Interviewer: The target is a leucine-rich repeat protein from Flavobacterium psychrophilum: MTSIGFSAFKSCTSLTSVTIPNSVTAIGEFAFGECTNLNLVNCYITTPLIIDGSVFLDVRISKARLNVPVGAEIAYEAARVWNRFKTISGSLLSNHSITL

The starting design is a 72-residue minibinder: GPPDYIELTYLDGTRLRVSVRDGIARVERSDGRVWEARLSNLPERQRTAEDAFAFNFNDPDFRAEYFKQVRP

The two are predicted to dock like this:
């Protein structure tokens, strides 16, 4: 189980995309604050986390793309902060660990 | 299966993959270089999975005082 900490990627101005695994259970305030070139988020979390508005402070998320697991679009379209992304696409495949 | 890492892509096309497994934080860069740190050896704010990702990742040429490069 993993958390993305307070300001973890704040001011990472060279970031263009981030992929968040479904094991993440919390995203801290300002985690991607001032990531001014961030334009793509691939979020494998099937149920939208409740996140503070500061998580994407000064990120142009209204011009950015959010990819979420297949079938999760409606939940993300209803979720505060997440619903500010320009596009929300259920394009991520939610695979299970291979059981042998 | 779905990723068990955070992936960061930078303007210059460099990618970092950051994961935590069995108390070890691992950073892999797209050129094949790998760094590792045992969480118990990180400063307190960086010893949890949350703190492991709070480390400075501003630079695609990843440098970290507490990580040991394990692949060139």
């Amino acid at each position: 189980m993993t958390s993305i900490g307070f300001s973890a990627f704040k001011s990472c101005t060279s970031l263009t995309s981030v992929t968040i695994p479904n094991s993440v259970t919390a995203i801290g305030e300002f985690a991607f604050g001032e990531c001014t070139n961030l334009n793509l988020v691939n979020c494998y979390i099937t149920t939208p986390l409740i996140i503070d508005g500061s998580v994407f402070l000064d990120v142009r998320i209204s011009k950015a793309r959010l990819n979420v697991p297949v079938g999760a679009e409606i939940a993300y379209e209803a979720a505060r902060v997440w619903n500010r992304f320009k596009t929300i696409s259920g394009s991520l495949l939610s695979n299970h660990s291979i059981t042998l | 299966g779905p990723p068990d890492y955070i992936e960061l892509t930078y303007l210059d096309g460099t990618r970092l993959r950051v994961s935590v497994r069995d108390g070890i934080a691992r950073v892999e860069r797209s050129d094949g270089r790998v760094w590792e740190a045992r969480l118990s050896n990180l400063p307190e704010r960086q010893r949890t999975a949350e703190d492991a990702f709070a480390f400075n990742f501003n630079d695609p040429d990843f440098r970290a005082e507490y990580f040991k490069q394990v692949r060139p």

Where does it sit?

Designer: Its first strand pairs with a target strand, with binder Glu7, Thr9 and Leu11 making backbone hydrogen bonds along the target's Ser14 to Thr19 stretch. Binder Ile6 and Leu8 cover a hydrophobic patch formed by target Ile4, Phe9, Leu15, Val18 and Pro21, while binder Pro2 and Pro3 rest against target Tyr44. All structures and binding effects here are model predictions, and experiments might show something different.

Interviewer: Round one is G1T + E7D + F53L. What happens?

Designer: Predicted affinity falls. Binder Asp7 keeps the backbone bond to target Thr19, but Thr1 and Leu53 lose their predecessors' faint contacts, and binder Phe57 and Asn58 leave target Phe9 and Cys12. The helix may sit less well without the ring at 53, though no mutation is isolated.

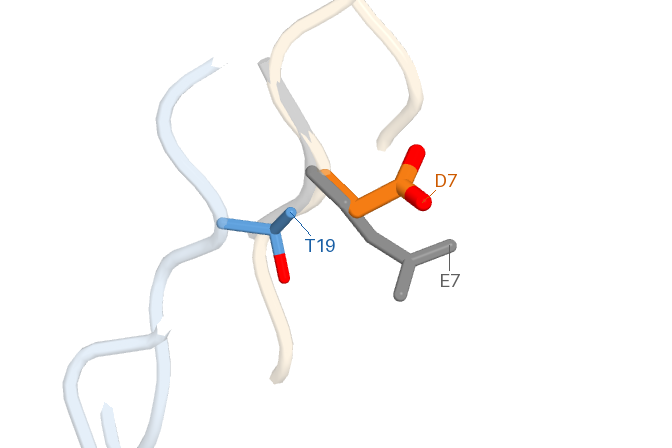
E7D beside target Thr19, with the old side chain gray, the new one orange and target residues blue. In every panel, a dashed line is a polar contact in that particular model; the discussion ignores those that don't recur across predictions.

Interviewer: What about T9V + N58S?

Designer: The pair is predicted to be tolerated, with no clear gain, so the starting design remains the current lead. Binder Val9 preserves the backbone bonds to target Thr16 and Ser17, suggesting the threonine hydroxyl is dispensable here. Binder position 58 trades contact with target Cys12 for a hydrogen bond to Ser14.

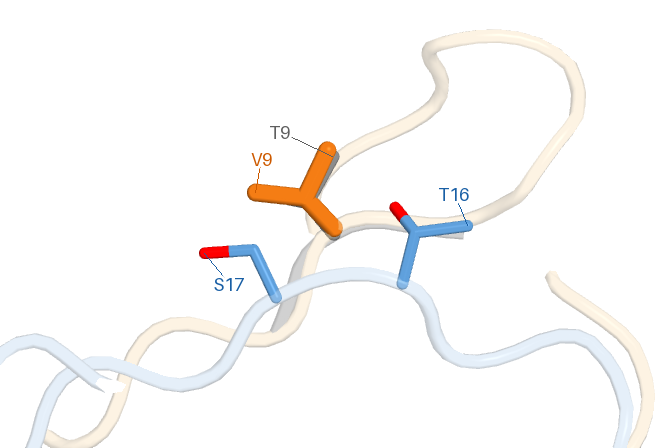
T9V with target Thr16 and Ser17.

Interviewer: And E7D + L11Y?

Designer: That is a poorer predicted binder. The backbone bonds persist, but binder Tyr11, just past the first strand, loses leucine's packing against target Thr16 and Asn37. A flat ring may fit there less well, although Asp7 could also contribute.

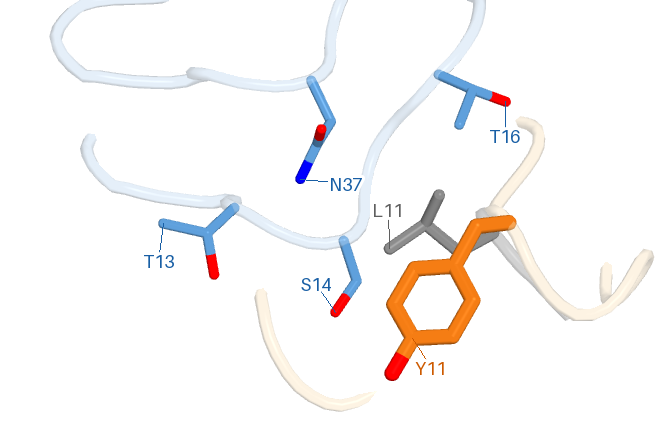
L11Y with target Thr13, Ser14, Thr16 and Asn37.

Interviewer: How does V18I + A49G + E50L fare?

Designer: It is predicted to bind more tightly and becomes the current lead. In the binder's loop, Glu50 simply lay against target Ser3; Leu50 bonds to its backbone and packs against target Met1. Binder Gly49 and Ile18 make light contacts, while Asp51 reaches target Gly5 and Ala54 reaches target Phe9. A nonpolar side chain beside a flexible glycine plausibly helps the loop settle, but the credit belongs to the set.

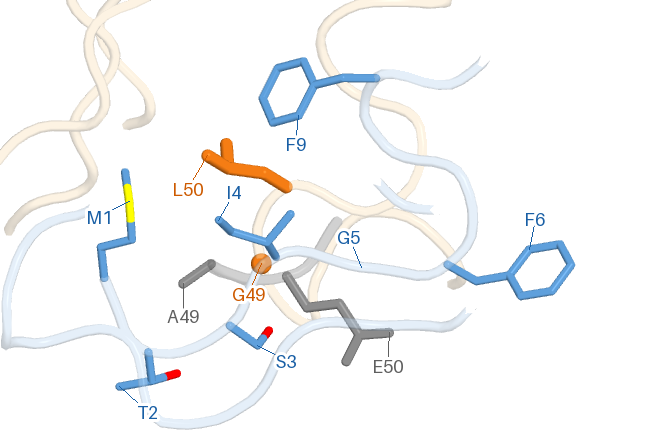
E50L and A49G with target Met1 through Phe6, and Phe9.

Interviewer: From that lead, what does I18T + S19E do?

Designer: Predicted binding is weaker. Both positions, on the binder's second strand, stop brushing target Met1, and position 18 also leaves target Phe9. Binder Leu50 loses its backbone bond too. Greater polarity probably suits these hydrophobic neighbours poorly.

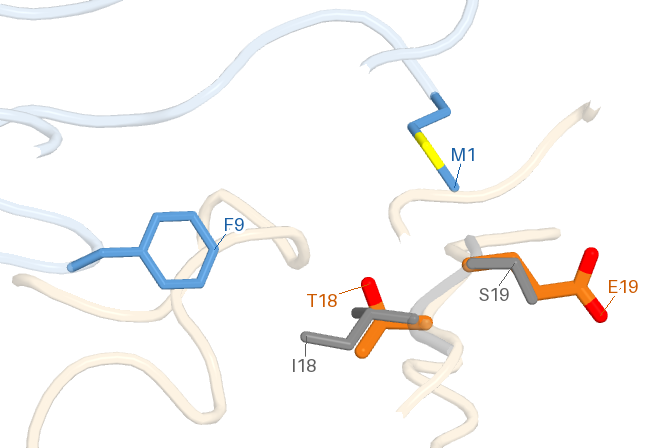
I18T and S19E with target Met1 and Phe9.

Interviewer: And I18V + D51N?

Designer: Predicted affinity falls. The binder's shorter Val18 no longer grazes target Met1 and Phe9, while Asn51 still meets target Gly5. Either the reduced reach or the missing negative charge could matter.

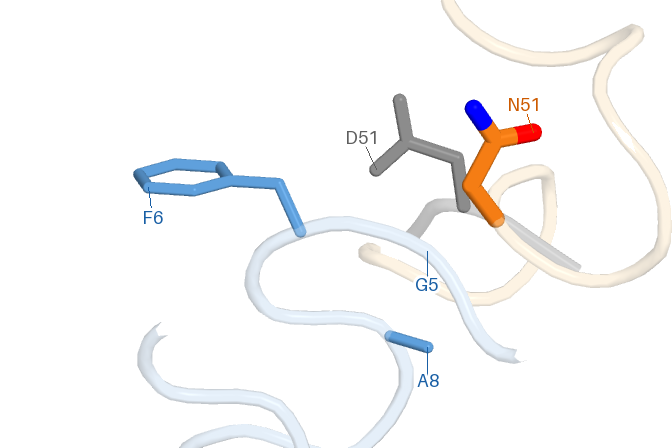
D51N with target Gly5, Phe6 and Ala8.

Interviewer: Round seven brings L50W + F55I. The result?

Designer: It is predicted to be damaging. Binder Trp50 reaches target Ile4 as well as Met1, but gives up the backbone bond to Ser3. In the binder's helix, Ile55 loses phenylalanine's contact with target Lys10. The bulky indole may displace the loop.

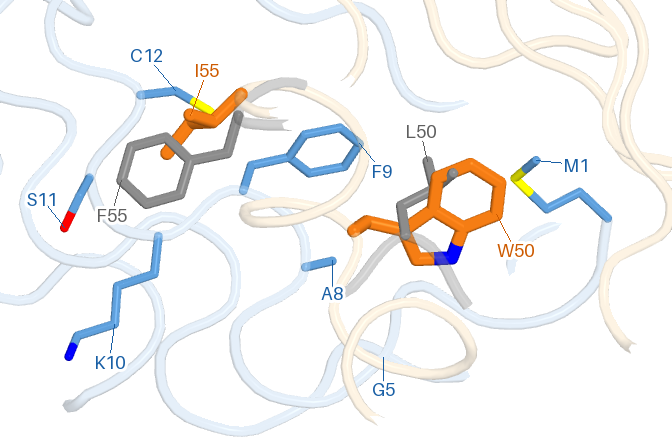
L50W and F55I near target Met1, Phe9 and Lys10, with the old binder laid onto the new pose.

Interviewer: What comes of L8K + Y10N?

Designer: Predicted affinity falls sharply, and the binder can no longer be placed reliably. In the current lead, Leu8 lies against target Phe9, Leu15 and Val18, and Tyr10 against target Ser14 and Leu15. Burying a charge and a polar amide on that largely oily surface is probably costly.

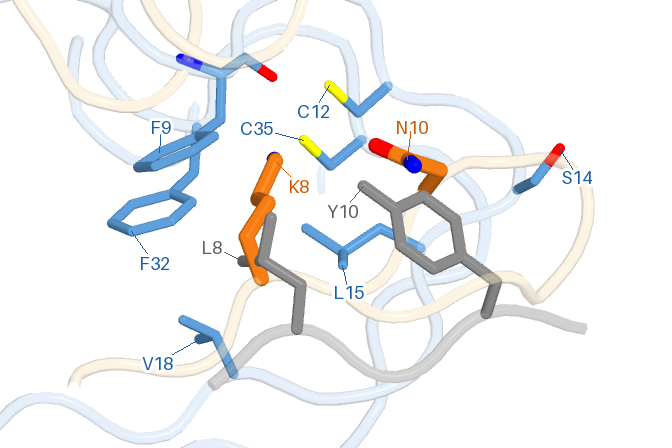
L8K and Y10N laid onto the earlier design's pose, near target Phe9, Ser14, Leu15 and Val18.

Interviewer: How about G1M + D51N + N58F?

Designer: This variant is predicted to bind more weakly. Binder positions 1 and 58 have no lasting target contact before or after, while Asn51 loses aspartate's contact with target Gly5. That points toward D51N without isolating it.

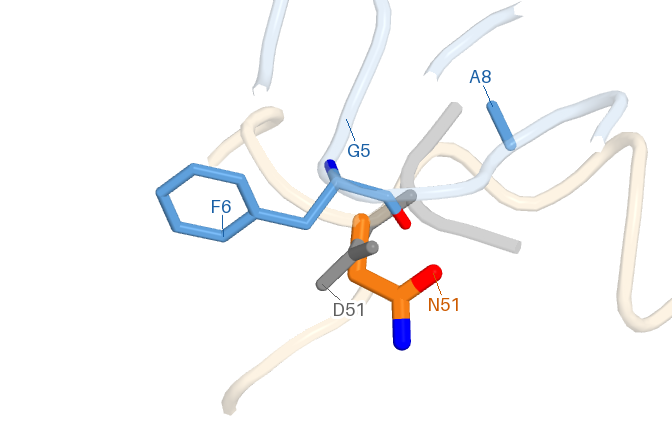
D51N beside target Gly5, Phe6 and Ala8.

Interviewer: And E7T + F53I?

Designer: Predicted binding is much weaker. Binder Thr7 still pairs with target Thr19, and Ile53 loses only a glancing contact with target Ala8. Farther off, binder Pro2 leaves target Tyr44, and the loop loses its bond to target Ser3 and its contact with Gly5. A wider shift seems likely, since the local changes hardly explain so large a drop.

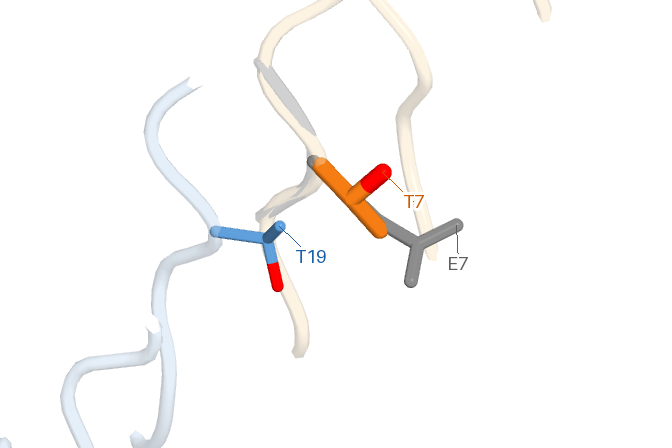
E7T with target Thr19.

Interviewer: What does Y5L + Y10L + V20L give?

Designer: It is a poorer predicted binder. Binder position 5 keeps its faint contacts, but Leu10 holds only target Leu15, losing Ser14, and binder Leu20 loses valine's contact with target Met1. Leucine may be unable to span what the ring at 10 covers.

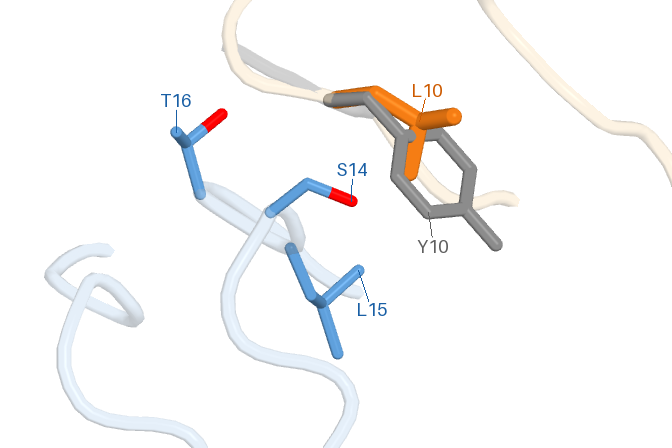
Y10L with target Ser14, Leu15 and Thr16.

Interviewer: Round twelve is P3W + A54I. How does it go?

Designer: Predicted affinity falls. Binder Ile54 keeps alanine's contact with target Phe9 and adds packing and a backbone bond to Ala8. However, binder Trp3 and Pro2 both leave target Tyr44, and the bond to target Ser3 disappears. Proline's rigidity may help position the binder's N-terminus.

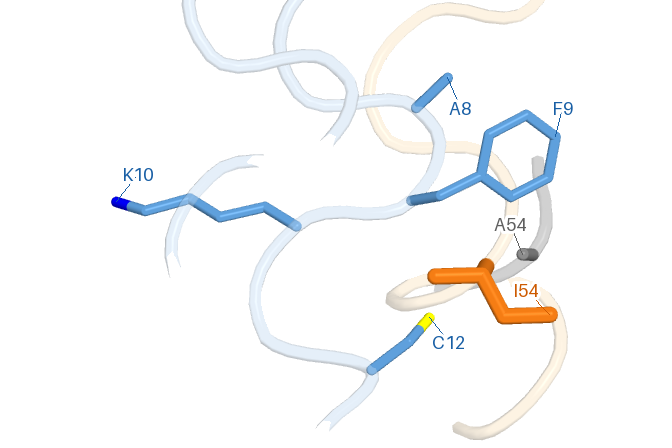
A54I with target Ala8, Phe9, Lys10 and Cys12.

Interviewer: What about Y10T + L11V?

Designer: That is predicted to be severely damaging. Binder Val11 retains leucine's contacts, but Thr10 loses target Leu15, keeping only Ser14, and the binder's N-terminal prolines come off target Tyr44. Threonine is probably too small to replace the ring.

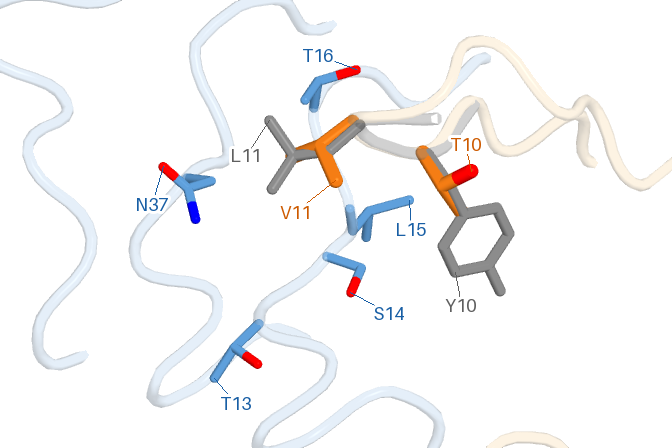
L11V and Y10T with target Thr13 through Thr16, and Asn37.

Interviewer: And Y10F + N58F?

Designer: Predicted affinity rises, making this the current lead. Binder Phe10 covers target Ser14 and Leu15 as tyrosine does, so the hydroxyl looks unnecessary. Binder position 58 still makes no stable contact, yet nearby Ala52 and Phe53 gain backbone bonds to target Phe6 and Ala8, and Phe53 settles against target Phe9. Phe58 might act indirectly, but the two mutations cannot be separated.

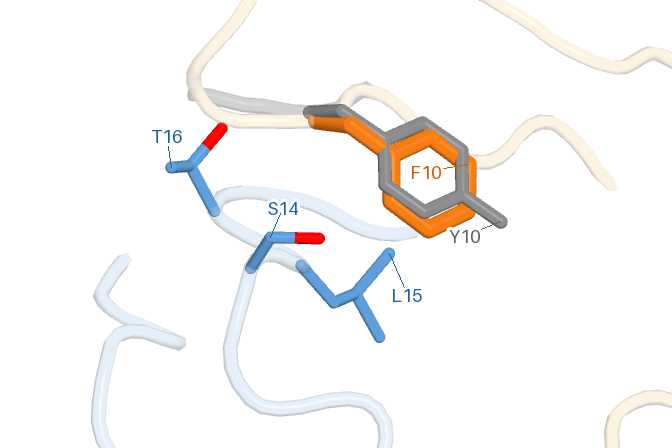
Y10F with target Ser14, Leu15 and Thr16.

Interviewer: On that background, what does E7K + L8Y + F53D do?

Designer: It is a far poorer predicted binder, with no dependable bound structure. Binder Leu8 and Phe53 both lean on target Phe9 in the current lead, so tyrosine may crowd the patch while aspartate brings a charge to it. Reversing the charge at binder position 7, opposite target Thr19, could add to the cost.

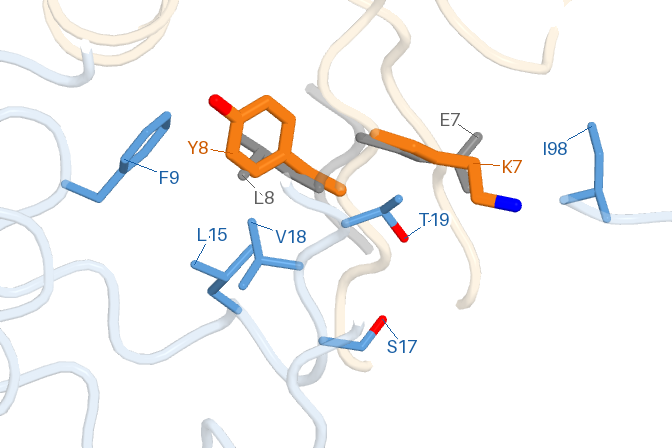
L8Y and E7K near target Phe9, Leu15, Val18 and Thr19.

Interviewer: How does D51N + K68R turn out?

Designer: It is predicted to bind more weakly. Binder Asp51 rests on target Gly5 and hydrogen-bonds to the backbone of Phe6, whereas Asn51 only skims the surface, and the backbone bonds from binder Ala52 and Phe53 vanish. Binder position 68 stays out of the interface. The carboxylate, a stronger acceptor than an amide, probably anchors the loop.

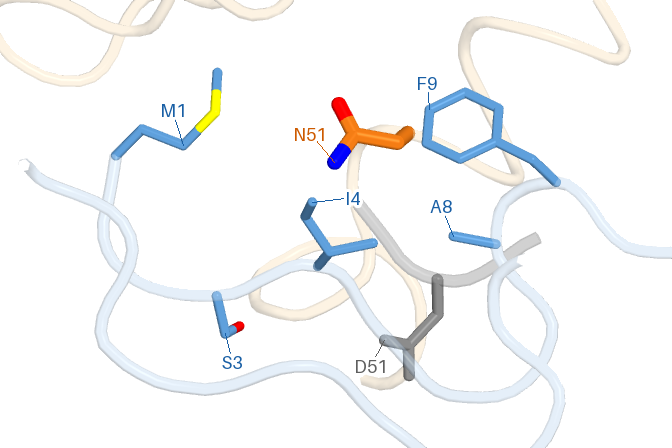
D51N near target Met1, Ser3 and Ala8, with the old binder laid onto the new pose.

Interviewer: What happens with E7S + F10L?

Designer: Predicted affinity falls steeply. Binder Ser7 keeps its bond to target Thr19, but Leu10 again misses target Ser14. Binder Thr9 loses a hydrogen bond to target Ser17, and binder Ala52 and Phe53 lose their backbone bonds. This fits a preference for a ring at 10, though Ser7 may share the blame.

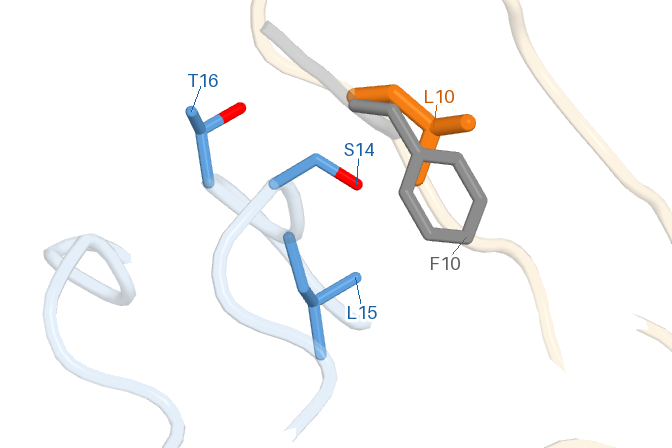
F10L with target Ser14, Leu15 and Thr16.

Interviewer: And I18V + V20A + L50Y?

Designer: Predicted binding is weaker. Binder Leu50 makes only light contacts in the current lead, and Tyr50 gains packing against target Met1, Ile4 and Phe9. But binder Val18 loses target Phe9, Ala20 trades target Thr2 for Met1, and binder Asp51 releases target Gly5 and Phe6. The new packing apparently fails to offset those losses.

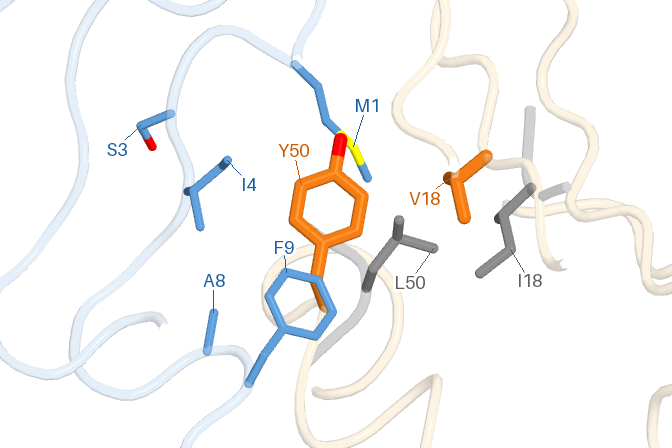
L50Y and I18V near target Met1, Ile4 and Phe9, with the old binder laid onto the new pose.

Interviewer: Which design comes out best overall?

Designer: The one from round fourteen, a better predicted binder than the start, carrying Y10F + V18I + A49G + E50L + N58F: GPPDYIELTFLDGTRLRISVRDGIARVERSDGRVWEARLSNLPERQRTGLDAFAFNFFDPDFRAEYFKQVRP

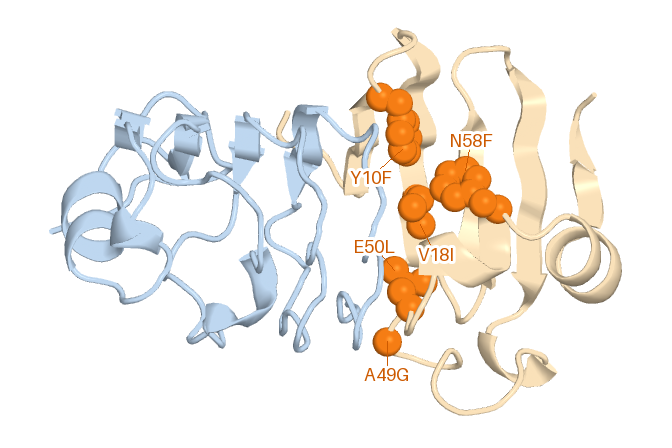
The whole final complex, target pale blue and binder pale orange, with side chains that differ from the start as orange spheres.

Interviewer: So what does this target want from a binder?

Designer: The predictions favor a strand paired along target Ser14 to Thr19, with nonpolar side chains over the patch around target Phe9 and Leu15. On the binder, that means Ile6, Leu8, an aromatic ring at 10 and Leu11, supported by Ile18 and by Pro2 and Pro3 against target Tyr44. Binder position 9 accepts threonine or valine. They also favor a second foothold along target Gly5 to Phe9, made by binder Asp51, Ala52, Phe53 and Ala54, with Gly49 and Leu50 leading into it.

They disfavor charged or small polar residues on the hydrophobic patch, asparagine at binder position 51, and large rings at 50. Every variant replacing binder Glu7 or Phe53 is also a poorer predicted binder. Since the mutations come in groups, these preferences are inferences, but extra packing repeatedly fails to pay when the loop's hydrogen bonds to the target backbone are lost.